The target is the uridine diphosphate glucose pyrophosphatase NUDT14 from Ixodidae.

Target sequence: MWEFMESHDSVSAVIHNTTRDVLVFVRQFRPAVYYSQIPARELASGAPIDTRKHPGNLGVTLELCAGILDNKKLTSAETMREEILEECGYDVPLANIQRVTSARAGTIEGAMEELFFAEVTDDMKKTAGGGLEEQGEMIDVVELTRAEAKKVLFDDHIMKPAVLLFGVTWFLEVKSKQQKGFNNV

Starting minibinder: MEFDDLYRLFEEFLRRSAERNGGPISYEEFLDVFIRLFNVVQKDWREEAKRDGKDPDDPDIRQEKFELFQQAYKEFQKFYRENFLRRRR

Predicted complex (target, then binder):
């Protein structure tokens, strides 16, 4: 199985732009997501993939800003800061990044995924983002309102990872409702 | 199939798409071209597996094709971005 060949610890962030009250995501093509959607019998037949039946956008995934922990000189929070700048274009202070939780990304490979929360403002936006060209990254920055993000949680036509589901839910139901009186209905 | 052959074939597919458009290639079109290139690679892998006495439908063979598909994407989107994406703004 493919998952036995690679296991890397990673960081992800729920990003809230407080200037416009939107959540910031990324969207990119993931070959693994595309390929996993082709029925096994079609792949086993050896027939060419019919791109009219399976268009490339099936592999386009909405994700949290994320990165692999591959620089031993950086803490996980510092890596998260670098990824936010590279992918989303925000130069966010480390003080605006807080750890939320961690989990295993899957039970087969056991990689650790650490979830952060970052508050950004429009004044922190320094580039358009889009990832590192020299590493072959081509990433769209996507902003969703709270209502739009809530709709994403249950829209099966939007490909998304589990960490996004938890991160958005945590923001909407925990972070946003931290004031005790508001949550006491 | 060697990477130089793959690169040449990818460039040819993109060029044909650009000629049909009379202009730049959209990201959606790039993805279509990239996936169609995978079909060529899959055919080559099936022929190689048969030459080696292997079952081309073996899960391990499928895993190798998947790895190639993922690796090629990184190289080819860089090439697409540099040569076929609109340069305005």
């Amino acid at each position: 199985m493919w998952e036995f060949m690679e296991s890397h610890d990673s960081v992800s962030a729920v990003i809230h732009n407080t200037t416009r009250d939107v959540l910031v995501f990324v969207r990119q093509f993931r070959p693994a997501v595309y390929y996993s959607q082709i029925p096994a019998r079609e792949l086993a037949s050896g027939a060419p993939i019919d791109t009219r039946k399976h268009p490339g956008n099936l592999g386009v995934t909405l994700e949290l800003c994320a990165g692999i922990l591959d620089n031993k000189k950086l803490t996980s929070a510092e890596t998260m800061r670098e990824e936010i700048l590279e992918e989303c274009g925000y130069d966010v202070p480390l003080a605006n990044i807080q750890r939320v939780t961690s989990a295993r990304a899957g039970t087969i490979e056991g990689a650790m995924e650490e979830l952060f929360f970052a508050e950004v403002t429009d004044d922190m936006k320094k580039t358009a983002g889009g990832g590192l060209e020299e590493q072959g990254e081509m990433i769209d920055v996507v902003e969703l309102t709270r209502a739009e993000a809530k709709k994403v949680l249950f829209d099966d036509h939007i490909m998304k990872p589990a960490v996004l589901l938890f991160g958005v839910t945590w923001f909407l139901e925990v972070k946003s409702k931290q004031q005790k009186g508001f949550n006491n209905v | 199939m060697e990477f130089d052959d793959l690169y040449r074939l990818f460039e040819e597919f993109l060029r044909r798409s650009a000629e049909r458009n009379g202009g730049p290639i959209s990201y959606e079109e790039f993805l279509d071209v990239f996936i169609r290139l995978f079909n060529v690679v899959q055919k080559d892998w099936r022929e190689e597996a048969k030459r080696d006495g292997k079952d081309p439908d073996d899960p391990d063979i499928r895993q190798e094709k998947f790895e190639l598909f993922q690796q090629a994407y990184k190289e080819f989107q860089k090439f697409y971005r540099e040569n076929f994406l609109r340069r305005r703004r």

All structures and binding effects here are computed by a model rather than measured.

## Mutant 1: S26D+D32N+N39S

Binder loop residue S26 has no steady contact. On helix 2, D32 hydrogen-bonds to target T51, while N39 rests against P48 and I49 and bonds to the I49 backbone. The predicted effect is negative, and the binder cannot be placed reliably. Serine may be too short to replace N39, though any of the mutations could be responsible.

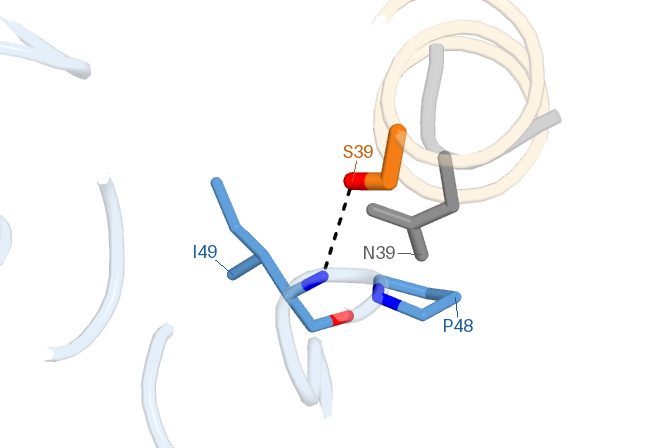
N39S near target P48 and I49, with the old side chain gray, the new one orange and target residues blue. Here and below, any dashes link polar atoms that lie close in one sampled model; some don't hold up in repeat predictions, and the text doesn't count them.

## Mutant 2: F38Q+F66I

Binder F38 lies against target Y35 and I49, and F66, on helix 3, against W2, P31, A32 and Y35. The mutant ranks lower, with no dependable binding mode. Removing both rings probably leaves this hydrophobic surface poorly covered.

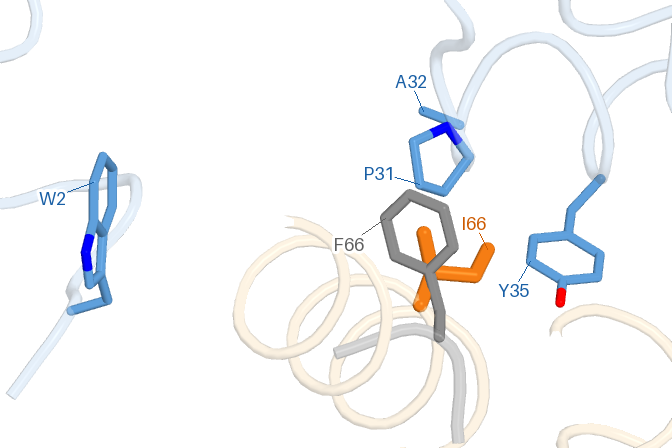
F66I with target W2, P31, A32 and Y35.

## Mutant 3: K43Q+R46N

Both sites are on binder helix 2, where K43 has no lasting contact and R46 leans on target G46. The pair is predicted to stabilize the complex greatly and becomes the running best. Binder N46 bonds to the target G46 backbone, and binder Q42 and D57 gain backbone bonds to A47 and S45. A shorter, neutral side chain may let this target loop settle closer, although K43Q could also contribute.

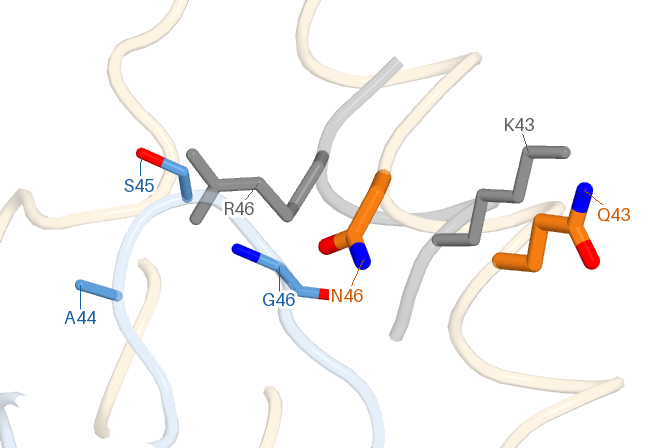
R46N and K43Q beside target A44, S45 and G46.

## Mutant 4: R81Y+L85Y

On binder helix 3, R81 bonds to the backbone of target G130 and E137 and touches E133 and M138. L85 also meets M138. The result is a poorer predicted binder. Both tyrosines reach M138, but the arginine's bonds vanish, as does one from binder Q77 to target G136. Tyrosine probably cannot replace a guanidinium group that donates several hydrogen bonds at once.

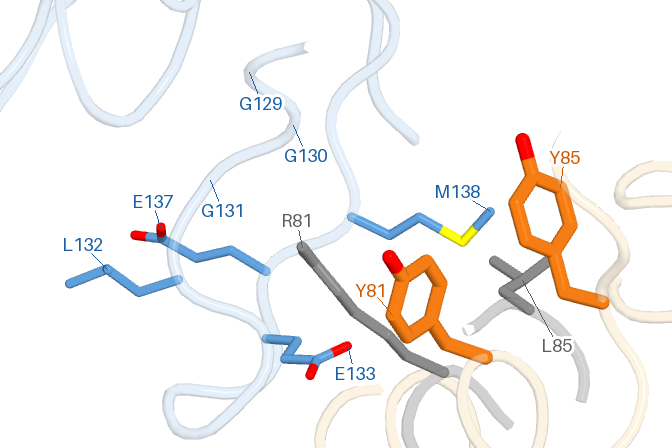
R81Y and L85Y with target G130, E133, E137 and M138.

## Mutant 5: F69L+R86M

Binder F69 sits among target F29, P31, Y34 and Y35, whereas R86 only grazes E133. This mutant is far inferior by the score, and its placement is uncertain. F69L is the likelier cause, since leucine lacks the broad ring suited to this aromatic patch.

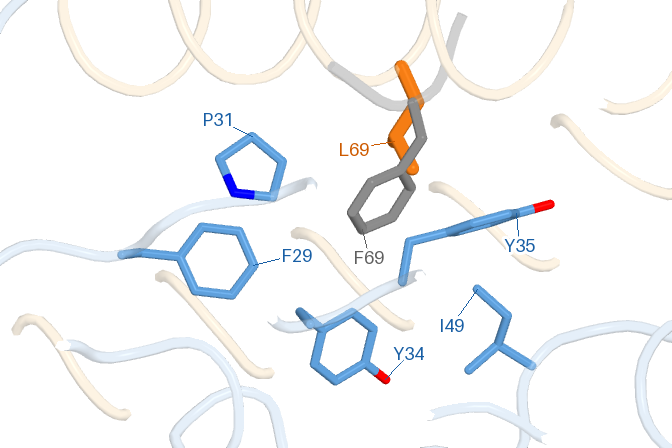
F69L, laid onto the earlier design's pose, with target F29, P31, Y34 and Y35.

## Mutant 6: R86L+R88Q

Near the binder's C-terminus, R86 brushes target E133 and R88 has no stable partner. The predicted effect is negative. L86 still brushes E133 and Q88 stays free, while the distant bond from binder Q42 to target A47 disappears. The contacts offer no clear explanation.

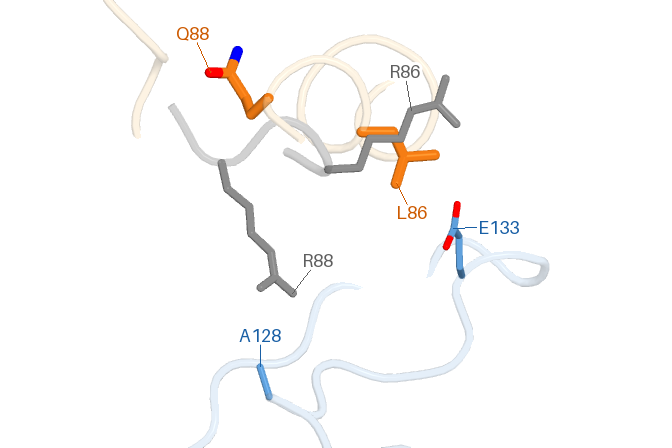
R86L and R88Q near target A128 and E133.

## Mutant 7: L31V+N46Y+A72I

Binder L31 contacts target F29 and G56, N46 bonds to the target G46 backbone, and A72 has no steady contact. The mutant ranks higher and is carried forward. V31 keeps leucine's partners, Y46 covers target S45 and G46, and I72 remains off the interface. Binder Y27 gains a backbone bond to target M138 and binder E28 a salt bridge to R27, though the bond from binder D32 to T51 is lost. The smaller valine may let helix 2 reseat, but its contribution is not isolated.

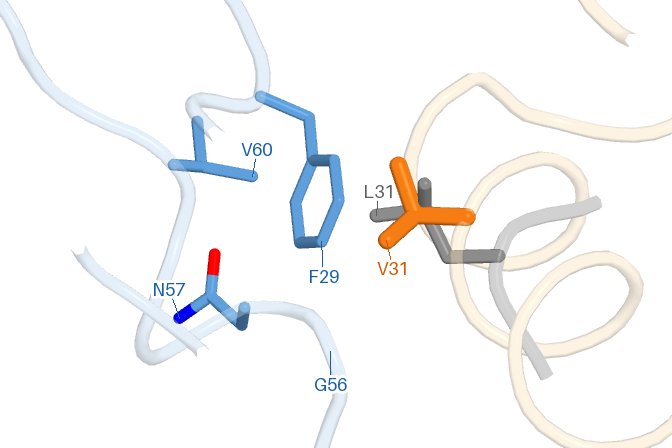
L31V with target F29, G56, N57 and V60.

## Mutant 8: E28D+R86A

In the running best, binder E28 and R86 form salt bridges with target R27 and E133, respectively. The mutant is a better predicted binder, so both mutations stay. D28 retains its bridge, A86 has no steady contact, and binder Y27 now reaches target I139. The shorter acid may draw helix 2 closer, while the bridge to E133 seems dispensable.

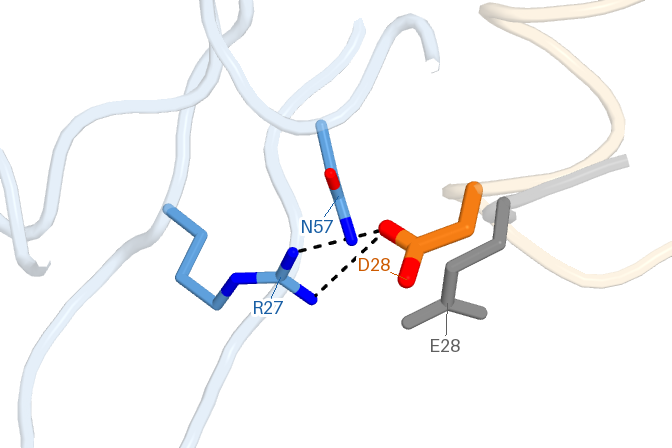
E28D with target R27 and N57.

## Mutant 9: Y46H+Q77Y

Binder Y46 covers target S45 and G46, while Q77 lies against M138 and bonds to its backbone. The pair is predicted to destabilize the complex severely, and no trustworthy arrangement emerges. Tyrosine may be too bulky for glutamine's place against the backbone, but histidine could share the blame.

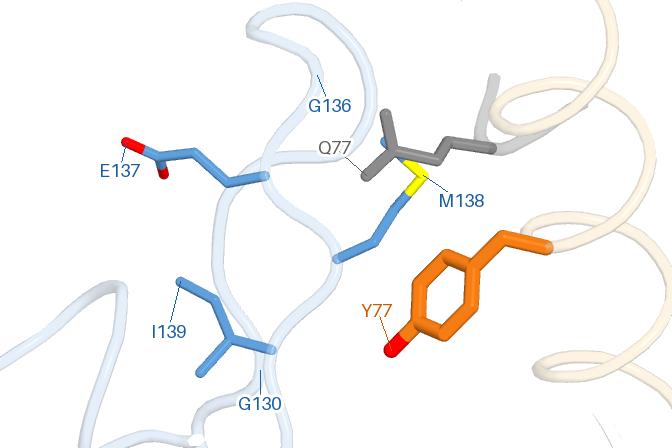
Q77Y with target G136, E137, M138 and I139.

## Mutant 10: D28Q+Y80V

Binder D28 pairs with target R27, and Y80 rests on target M138. By the score, the mutant is inferior. Q28 touches target N57 in place of the salt bridge, V80 still meets M138, and binder Y27 loses I139. Both the missing charge and the smaller cover over methionine plausibly matter.

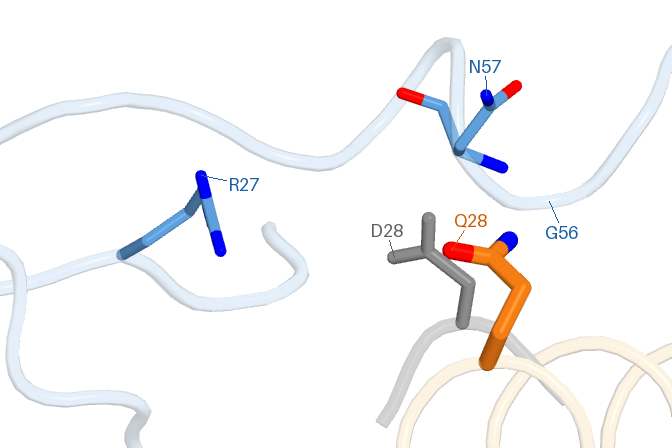
D28Q with target R27, G56 and N57.

## Mutant 11: P56L+Y73I+R81K

Binder P56 is in a loop without steady contacts, Y73 meets target F29 and P31, and R81 bonds to the backbone of target G130, G131 and E137. The mutant ranks much lower. The binder shifts, I73 loses both partners, and K81 only touches E133. Two anchors appear to fail together, and positive charge alone does not preserve arginine's bonds.

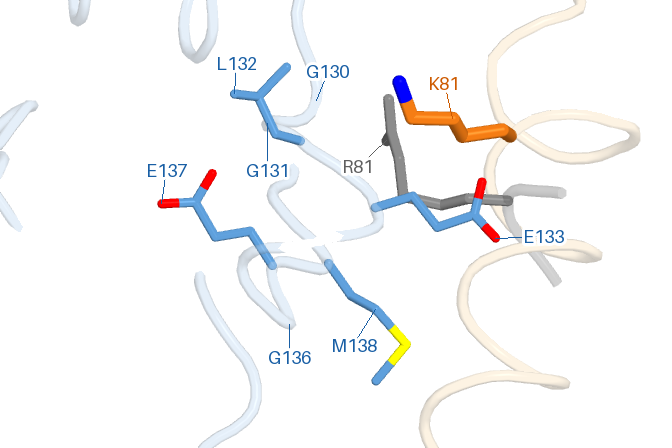
R81K with target G130, G131, E133 and E137.

## Mutant 12: D57E+K65D

Binder loop residue D57 bonds to the side chain and backbone of target S45, and K65, on helix 3, to the L43 backbone. The predicted effect is neutral, so the running best stands. E57 only skims target A44, but D65 bonds to target Y35 and binder Y46 to the S45 backbone. These gains may offset the losses.

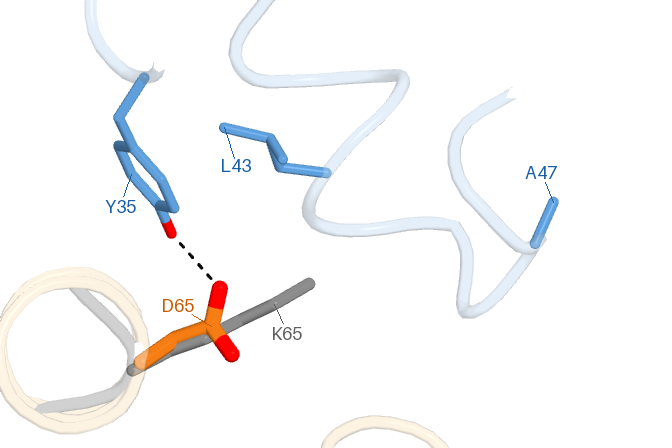
K65D with target Y35, L43 and A47.

## Mutant 13: D32L+Y46F+Q77I

Binder D32 and Q77 bond to the backbone of target G56 and M138, respectively, and Y46 lies over S45 and G46. This is a far poorer predicted binder. F46 keeps the same partners, L32 meets target T51, and I77 touches G136, E137 and M138, but both backbone bonds are gone. Nonpolar contact probably cannot compensate for leaving those backbone groups unpaired.

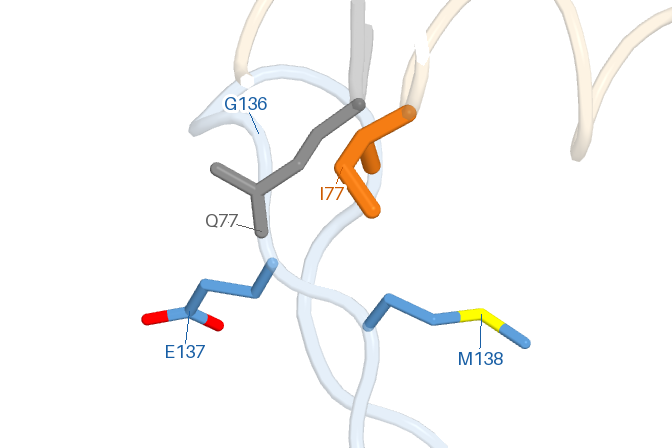
Q77I with target G136, E137 and M138.

## Mutant 14: V31A+F69V+K74L

Binder V31 touches target F29 and G56, F69 fills the patch of F29, P31, Y34 and Y35, and K74 has no regular partner. The mutations are predicted to destabilize the complex. A31 keeps its contacts and L74 gains none, while V69 loses target F29 and Y34. As with F69L, a smaller side chain probably underfills the patch.

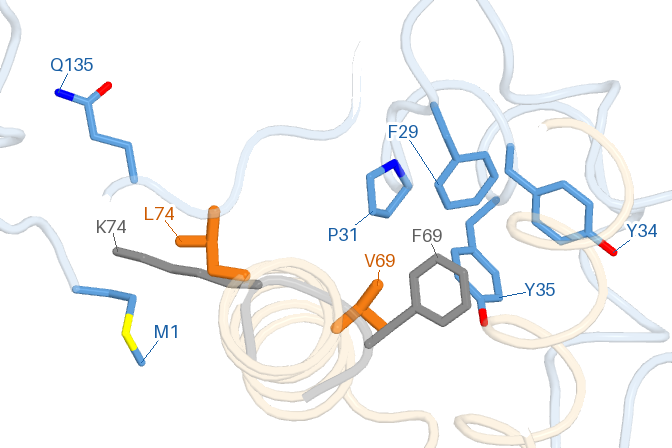
F69V and K74L with target F29, P31, Y34, Y35 and Q135.

## Mutant 15: Q42Y+Y73I+K74E

Binder Q42 bonds to the target G46 backbone, Y73 contacts F29 and P31, and K74 is unengaged. The predicted effect is strongly negative. Y42 finds no steady partner, I73 keeps only F29, and E74 skirts target Q135 and G136. Binder F34 and I35 also lose target F29 and I49, respectively. Y73I recurs in a large drop, suggesting that the ring matters, though it is never tested alone.

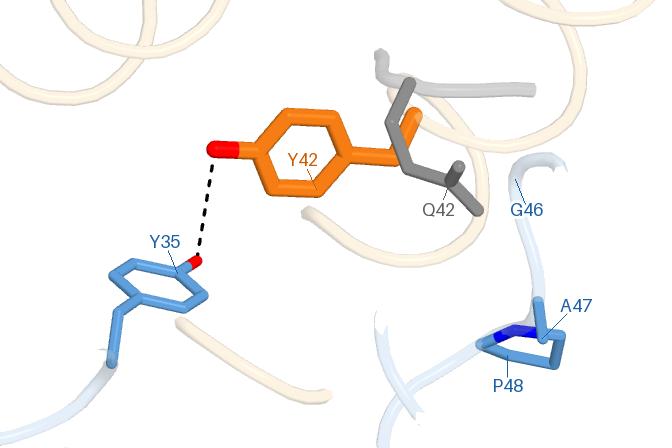
Q42Y with target Y35, G46, A47 and P48.

## Mutant 16: R36D+P56L

Binder R36 makes glancing contact with target T51, and P56 has no steady partner. The mutant ranks about level and is not kept. D36 and L56 only graze target T51 and A44, and binder D57 loses its bonds to S45. Both sites seem peripheral, making P56L an unlikely cause of mutant 11's drop.

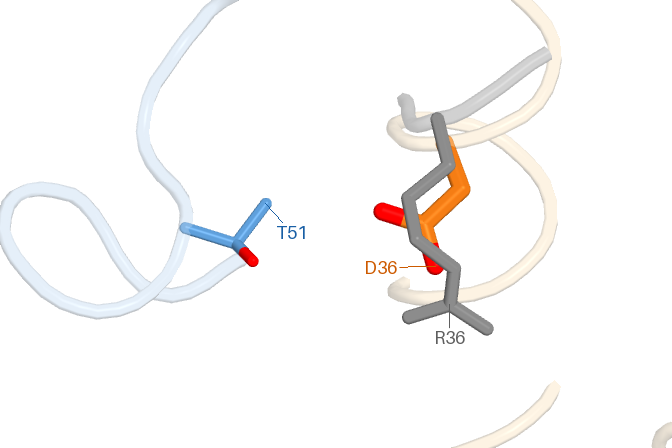
R36D beside target T51.

## Mutant 17: D57E+Q71K

Binder D57 bonds to target S45, while Q71 makes no lasting contact. The score is essentially unchanged, and the running best remains. E57 just reaches target A44, and K71 stays free. No replacement bonds appear this time, so those to S45 probably contribute little.

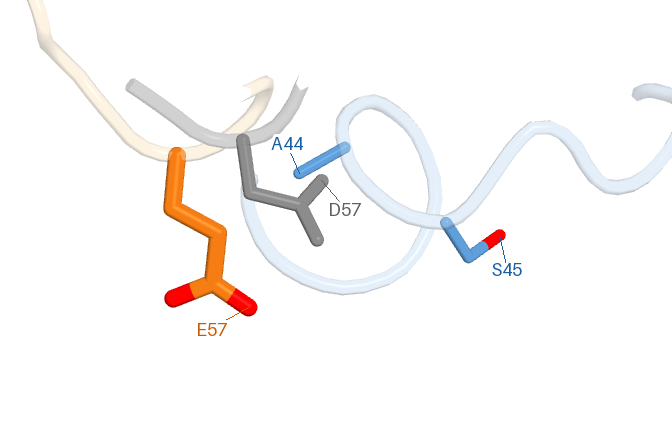
D57E with target A44 and S45.

## Mutant 18: Q42R+E67R+R81K

Binder Q42 bonds to the target G46 backbone, E67 has no steady contact, and R81 holds the backbone of G130, G131 and E137. The mutant ranks far lower. R42 switches to the backbone of target L43 and A47, and R67 stays unengaged. K81 keeps bonds to G131 and E137 but loses G130, and binder F34 loses target F29. Lysine again seems an incomplete substitute, though the other mutations may add to the drop.

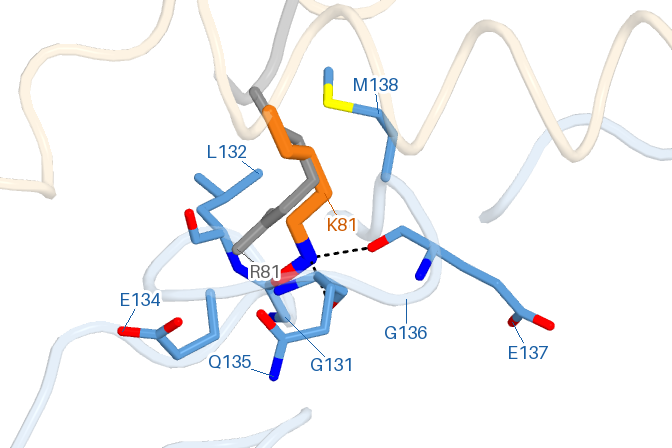
R81K with target G131, G136, E137 and M138.

## What the predictions favor

The best design is mutant 8, which carries E28D+L31V+K43Q+R46Y+A72I+R86A. It is a far better predicted binder than the start, with a confidently modelled interface.

Final sequence: MEFDDLYRLFEEFLRRSAERNGGPISYDEFVDVFIRLFNVVQQDWYEEAKRDGKDPDDPDIRQEKFELFQQIYKEFQKFYRENFLARRR

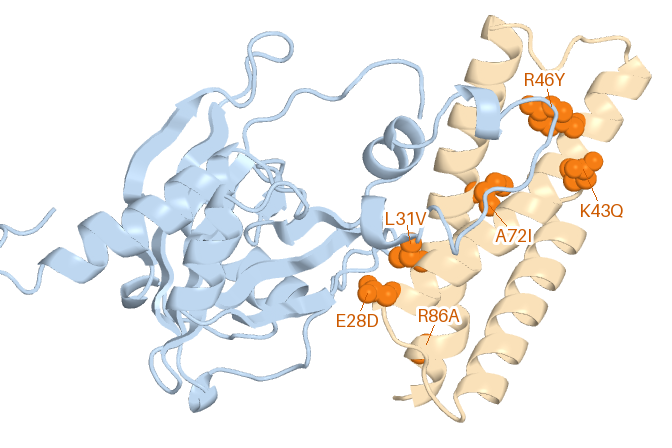
The final complex, with the target pale blue, the binder pale orange and side chains that differ from the start as orange spheres.

Because every mutant combines mutations, the preferences at single positions are inferences. The predictions favor aromatic rings at binder positions 66, 69 and 73 over the target's F29, P31, A32, Y34 and Y35, supported by hydrophobic V31, F34 and I35. Binder Y27, F30, Y80 and L85 surround a second hydrophobic site, target M138.

The target's exposed backbone appears to want well-fitted polar partners: binder R81 for G130, G131 and E137, Q77 for M138, D32 for G56, N39 for I49 and Q42 for G46. An acid at binder position 28 suits target R27. At binder position 46, asparagine and tyrosine both appear in improved designs.

The predictions argue against shrinking the central rings, replacing R81 even with lysine, or exchanging Q42 and Q77 for bulky or nonpolar residues. Binder positions 36, 56, 57, 65 and 71 tolerate the mutations tried, without a predicted gain.